# Fitting a helical minibinder to a mixed polar and apolar surface

The chemical problem at this site is that apolar groups lie among charged ones. On the target, a bacterial multi-ubiquitin domain-containing protein, Leu42 sits beside Glu43 and near Asp75 and Asp76, while Ile49 and Ala50 lie between glutamines. A binder must cover the hydrocarbon without stranding polar groups away from water. All structures and changes in binding here come from computation, not experiment.

Target sequence: MSTQNENAAGGGARGKPPSSKLVEIEVNGNPVEMAKEEASGLEVKQAAIAQGVNIQANFVLQQELPNGSSKIIGDDDPVHLHKHLRFTAIAPDDNS

Starting binder, 87 residues: SEEEYEKFKKMLIKQLETTIKMGEDILSNPMPKEEKLLALKAFIQGLLVVYEKTKDDEEFKKEKEILEKYLKIAEEKIEEIEKEMNQ

Here is the predicted structure of the unmutated complex.
Amino acid sequence: MSTQNENAAGGGARGKPPSSKLVEIEVNGNPVEMAKEEASGLEVKQAAIAQGVNIQANFVLQQELPNGSSKIIGDDDPVHLHKHLRFTAIAPDDNS
Amino acid sequence: SEEEYEKFKKMLIKQLETTIKMGEDILSNPMPKEEKLLALKAFIQGLLVVYEKTKDDEEFKKEKEILEKYLKIAEEKIEEIEKEMNQ
Repeated sequence: MSTQNENAAGGGARGKPPSSKLVEIEVNGNPVEMAKEEASGLEVKQAAIAQGVNIQANFVLQQELPNGSSKIIGDDDPVHLHKHLRFTAIAPDDNS
Repeated sequence: SEEEYEKFKKMLIKQLETTIKMGEDILSNPMPKEEKLLALKAFIQGLLVVYEKTKDDEEFKKEKEILEKYLKIAEEKIEEIEKEMNQ
């Protein structure tokens, strides 16, 4: 059964959540939704925290690449978001 | 099912509460202007995720009002900071 959840004509309608243009990525194996296709590394981490991923804003974010390597994403680095992107956030090393 | 919808509502309300707490910390804490701008933009993105999931659902009317209020606050703060940086 396809979902038809656009019942705007009736007052007080209880609807299913509407389809939206959110982009779903993964952070530490957890689904995270983003409201836009361009985001900073900080935006990714804060979205993950708000959605229940057990990380902190000062963790080091890495994007996992298809070739098996990883790319470090700084807080102000732009990221172009697609479905299926996988990120890992790990605690920073205190030993500078 | 109705049980699944009730779990969805609780999850979204919790997500909104977490996002607001993070936003209030950003608004109240001193930090460098560039860092604060980045954090405020992240706050707005978190609000928009919840807004997109709730905007057409009457059961989230109170949450929508809260979202619109905080979106305005964050946008006005970003405007203030950007004006100060462009002097």

Each round makes replacements in the parent sequence, the best binder so far, and is compared with it.

## The margins of the interface

Round 1 makes I26L and A39D, and predicted affinity is far lower. Binder Ile26 and Ala39 only graze target Gln46 and Leu42, respectively. The variant has no reliable pose, perhaps because aspartate brings charge to a leucine in an already acidic region.

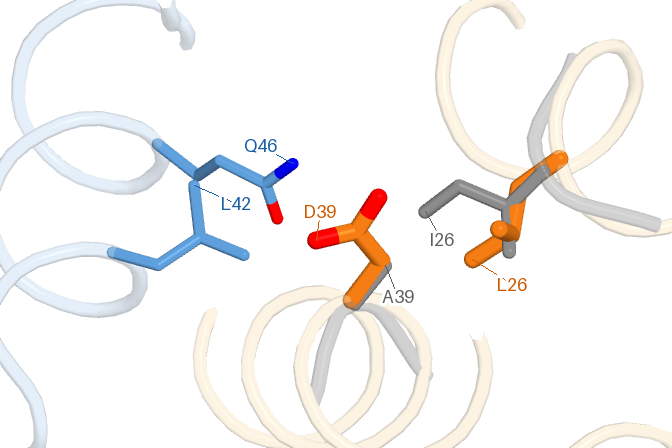
A39D and I26L near target Leu42 and Gln46, overlaid on the parent pose, with old side chains gray, new ones orange and target residues blue. Throughout, dashed lines are the polar contacts of just the one model drawn; the description keeps to bonds found in a majority of the models.

Round 2, Q45L with L48M, scores far below the parent sequence. Binder Gln45 lies against target Met34, Ala35 and Lys36, while Leu48 just brushes Ala35. The model cannot place the variant with confidence; losing the amide at 45 may leave nearby polar groups unsatisfied.

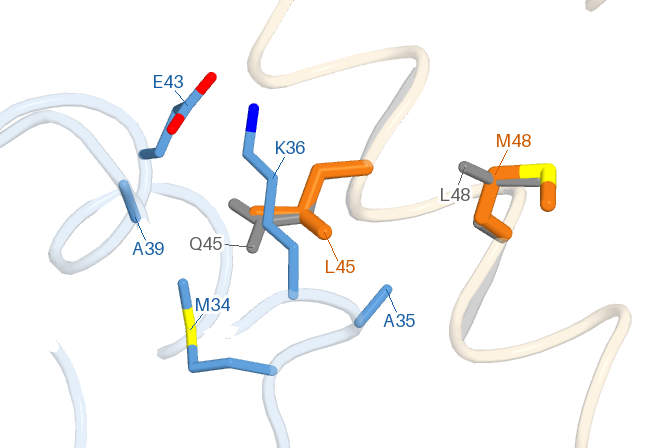
Q45L and L48M overlaid on the parent pose, near target Met34, Ala35 and Lys36.

With Q15A and E52R, round 3 is expected to be a much weaker binder. Binder Gln15 covers target Ala50 and Gln51, and Glu52 rests on Leu22. Alanine offers less surface, and arginine reverses a charge near target Lys21. Either could explain why no dependable pose emerges.

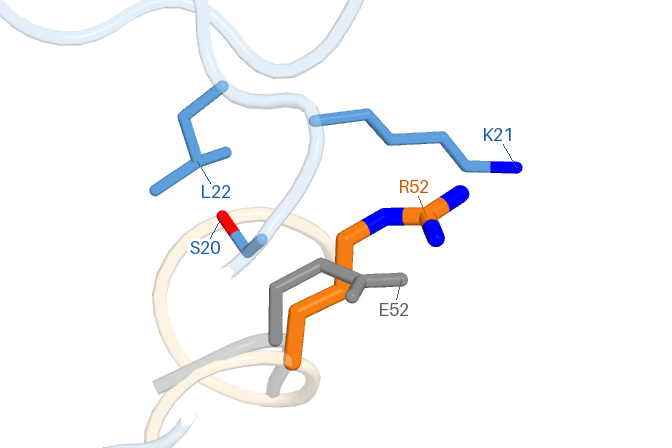
E52R overlaid on the parent pose, near target Lys21 and Leu22.

## Helix 2 and its neighbors

Round 4 tries L38H and A42N and scores below the parent sequence. Binder Leu38 meets target Leu42, Asp75 and Asp76, and Ala42 sits against Glu43 and Gln46. Both replacements add polarity where packing seems close, and the pose becomes uncertain.

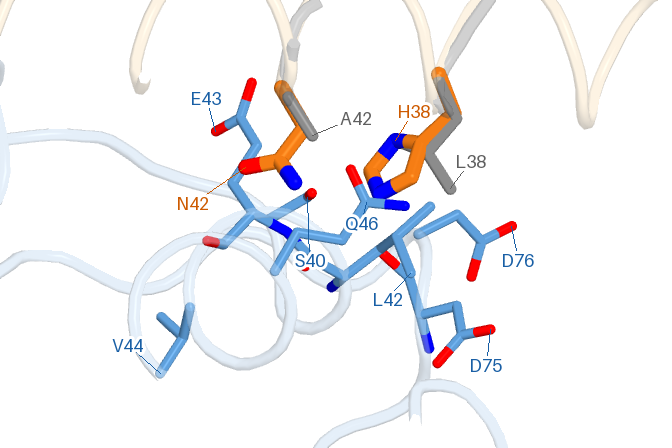
A42N and L38H overlaid on the parent pose, near target Leu42, Glu43 and Asp75.

Predicted affinity is far lower in round 5, which pairs Q15A with L38W. Alanine shortens the binder's reach toward target Gln51, and tryptophan may be too bulky beside target Leu42. No trustworthy pose is available to test either idea.

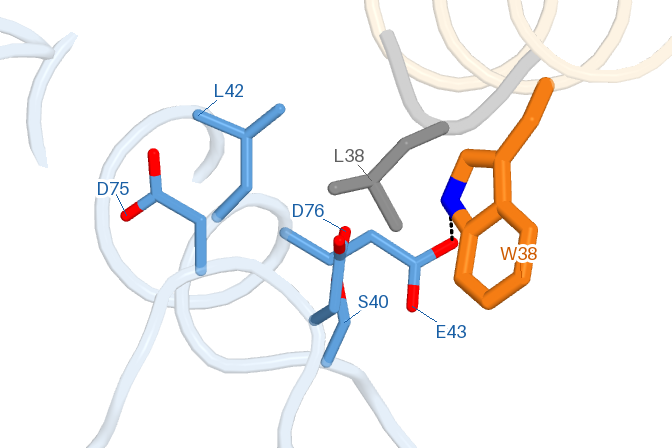
L38W with target Leu42, Asp75 and Asp76.

M22L and K41V, in round 6, score well below the parent sequence. Binder Met22 spans target Gln46, Ile49 and Ala50, whereas Lys41 hardly reaches Glu43. The variant's placement is unresolved, but branched leucine may not follow the surface as methionine does.

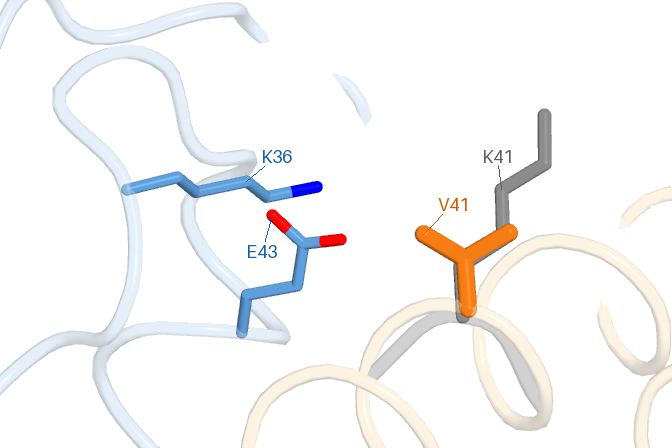
K41V overlaid on the parent pose, near target Lys36 and Glu43.

Round 7 combines A42V and Q45L, and a much weaker binder is expected. Valine adds bulk where alanine fits against target Glu43 and Gln46, and leucine again removes the amide beside target Lys36. The complex has no convincing pose.

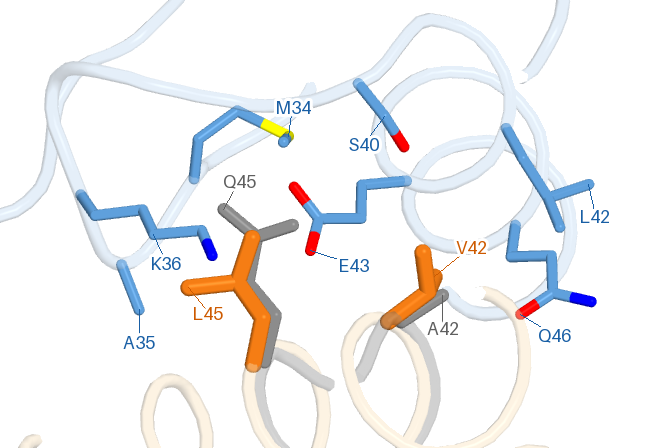
Q45L and A42V overlaid on the parent pose, near target Ala35, Lys36 and Glu43.

For round 8, K53V and E58L, predicted affinity is much lower. Binder Lys53 leans on target Leu22 and forms a salt bridge with Glu33, which valine cannot do; Glu58, in a binder loop, has no lasting target contact. The pose is again unreliable.

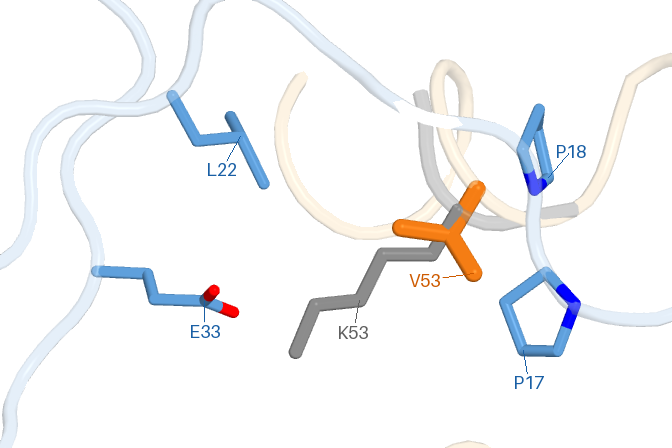
K53V overlaid on the parent pose, near target Leu22 and Glu33.

## Packing along helices 1 and 2

Round 9 introduces T18I and E79K and scores far above the parent sequence. Binder Thr18 touches only target Ala50, but Ile18 also reaches Ile49, plausibly burying more hydrocarbon. Position 79, on helix 3, has no steady target contact before or after, though an indirect contribution is possible. Elsewhere, binder Gln45 gains a hydrogen bond to the backbone of target Ala35, Glu2 forms a salt bridge with target Arg14, and Tyr5 settles against that arginine. This variant becomes the parent sequence.

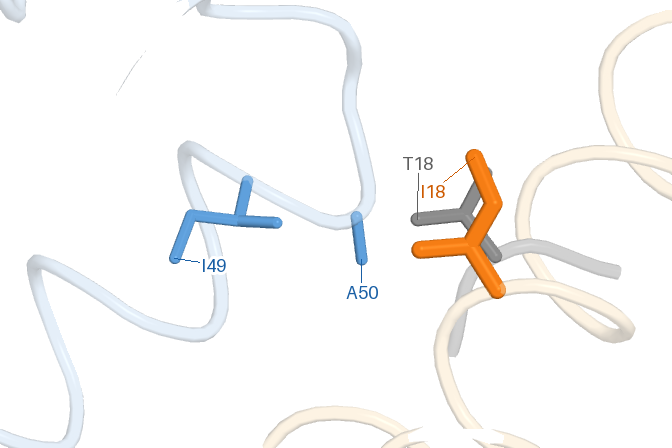
T18I with target Ile49 and Ala50.

Round 10 makes I18M and L38M, and predicted affinity is far lower. Binder Met18 keeps target Ala50 but loses Ile49, while Met38 retains leucine's partners. The salt bridge to target Arg14 also disappears. The result is consistent with coverage of Ile49 mattering.

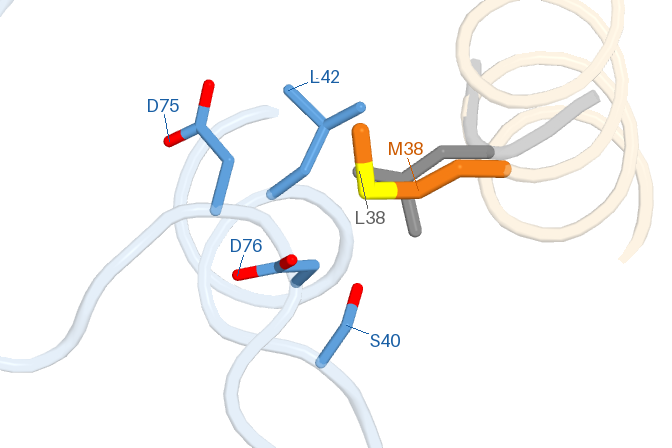
L38M with target Leu42, Asp75 and Asp76.

Q15S and K41P make round 11 a much weaker binder in the prediction. Serine has less reach than glutamine toward target Ala50 and Gln51, and proline probably disrupts the binder's helix 2. No credible pose results.

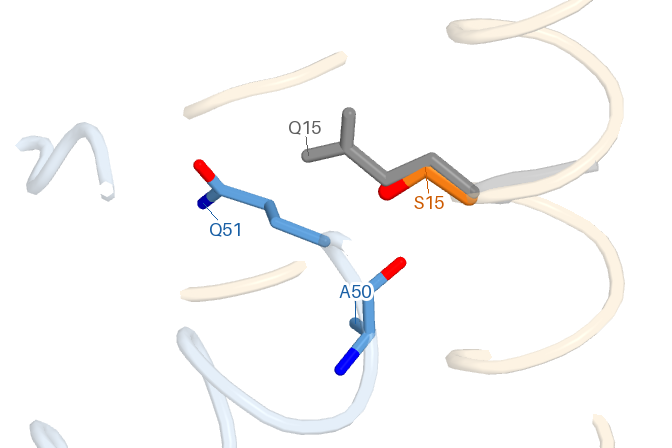
Q15S overlaid on the parent pose, near target Ala50 and Gln51.

Round 12, M22K with A42V, scores far below the parent sequence. Lysine puts charge where methionine covers target Ile49 and Ala50, and valine may crowd the spot where alanine now meets target Leu42, Glu43 and Gln46. The binder's position is left in doubt.

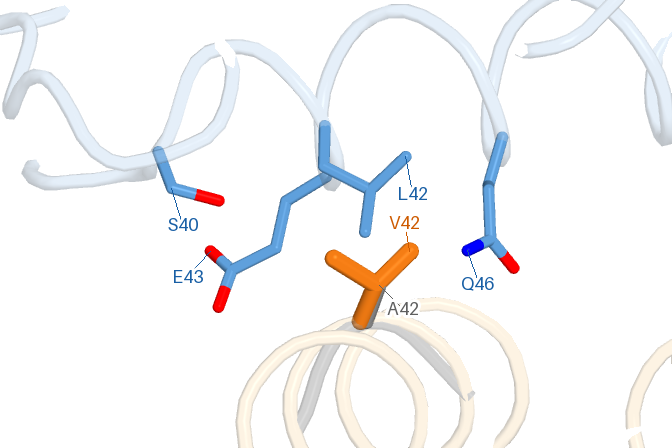
A42V overlaid on the parent pose, near target Leu42, Glu43 and Gln46.

L38I and K53Q follow in round 13, with much lower predicted affinity and no firm pose. Isoleucine branches closer to the backbone than leucine and may fit target Leu42 less well. Neutral glutamine cannot preserve the salt bridge to target Glu33.

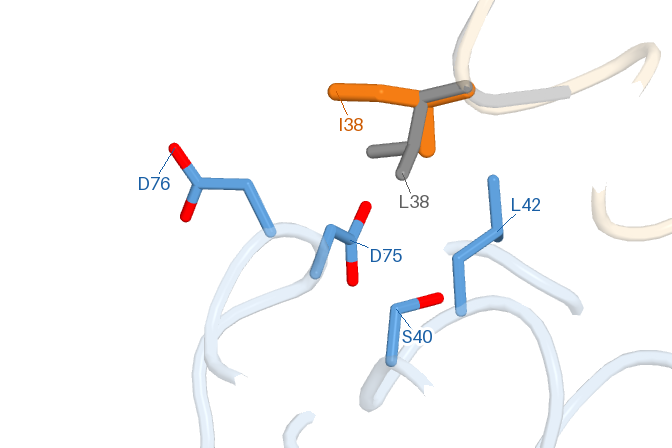
L38I overlaid on the parent pose, near target Leu42, Asp75 and Asp76.

## The polar contacts

Round 14 makes Y5F and F43Y and is expected to bind far more weakly. Without the hydroxyl, binder Phe5 no longer holds target Arg14, while Tyr43 skims target Gln46 just as phenylalanine does. Binder Glu2 loses its salt bridge, and Gln45 loses both target Met34 and its hydrogen bond to Ala35. The local changes do not readily explain the losses at position 45.

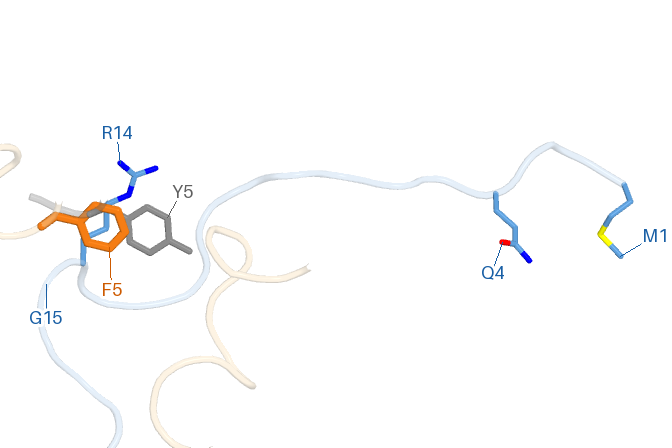
Y5F with target Arg14 and Gly15.

Round 15, L38W with Q45K, scores far below the parent sequence and cannot be placed reliably. Tryptophan may again crowd target Leu42. Lysine replaces the amide bonded to target Ala35 with a positive charge near target Lys36.

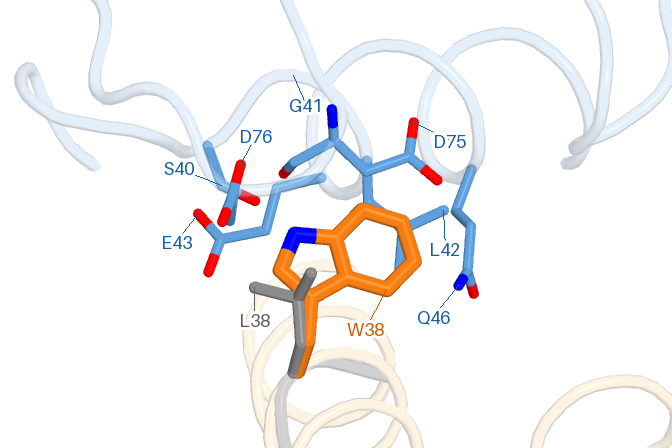
L38W overlaid on the parent pose, near target Leu42, Asp75 and Asp76.

Round 16 pairs Q15H with Q45N, and predicted affinity is higher. Binder His15 keeps glutamine's contacts with target Ala50 and Gln51. The shorter Asn45 gives up target Met34 and Ala35, stays against Lys36 and Glu43, and now hydrogen-bonds to Glu43. That bond may help, although the two replacements cannot be separated. The gain comes despite binder Ala42 losing target Leu42 and Gln46, and Glu2 losing its salt bridge to target Arg14. Both replacements enter the parent sequence.

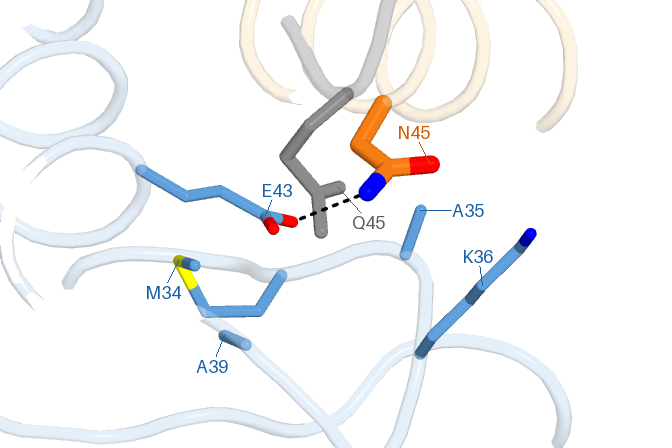
Q45N with target Ala35, Lys36 and Glu43.

With L38Q and K41R, round 17 is expected to be a much weaker binder. Binder Gln38 keeps target Asp76 but loses Leu42 and Asp75. Arg41 only grazes target Glu43, where lysine has no persistent contact. Lost apolar packing is a plausible cause.

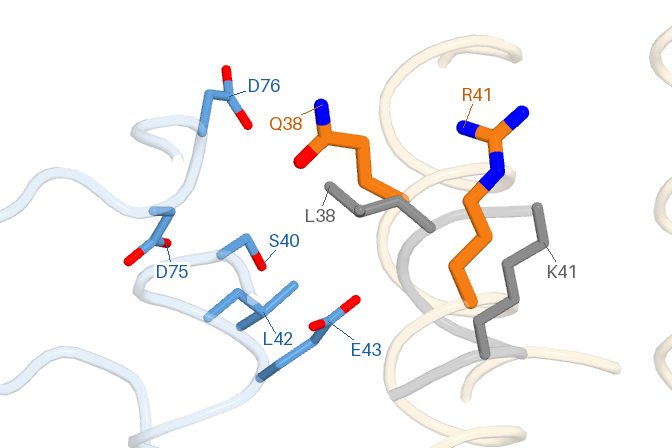
L38Q and K41R with target Leu42, Glu43 and Asp76.

## What the target asks of a binder

The best design is that of round 16, carrying Q15H, T18I, Q45N and E79K. It scores far above the start, and its interface is modelled with confidence.

Final binder: SEEEYEKFKKMLIKHLEITIKMGEDILSNPMPKEEKLLALKAFINGLLVVYEKTKDDEEFKKEKEILEKYLKIAEEKIKEIEKEMNQ

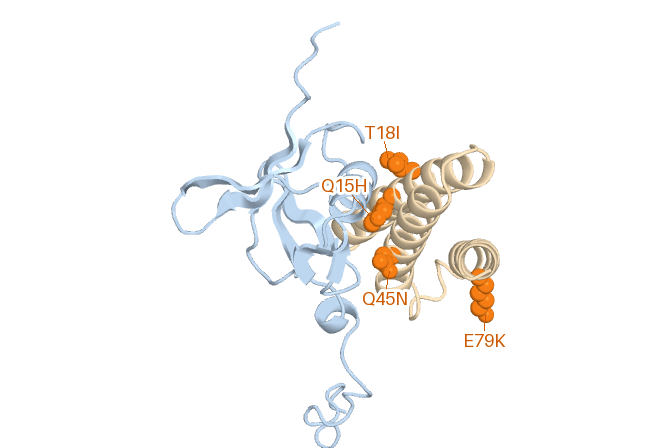
The final complex, with the target pale blue, the binder pale orange and side chains that differ from the start as orange spheres.

Because replacements come in pairs, each positional preference is an inference. On binder helix 1, the predictions favor Ile18 and Met22 over target Ile49 and Ala50, and a sizeable polar residue such as His15 against Ala50 and Gln51. On helix 2, they favor Leu38 on target Leu42, a small Ala42 beside Glu43, and a neutral amide at 45, with asparagine bonding to Glu43 in the best design. Binder Val49, never varied, covers target Leu22 and Glu33 through Ala35. Glu52 lies against target Lys21 and Leu22, and Lys53 supplies the positive charge for target Glu33.

The predictions argue against shrinking binder position 15, enlarging 42, placing leucine or lysine at 45, and removing the charge at 53. Even conservative replacements of Met22 and Leu38 appear only in variants with lower predicted affinity, which suggests that shape matters here as well as hydrophobicity.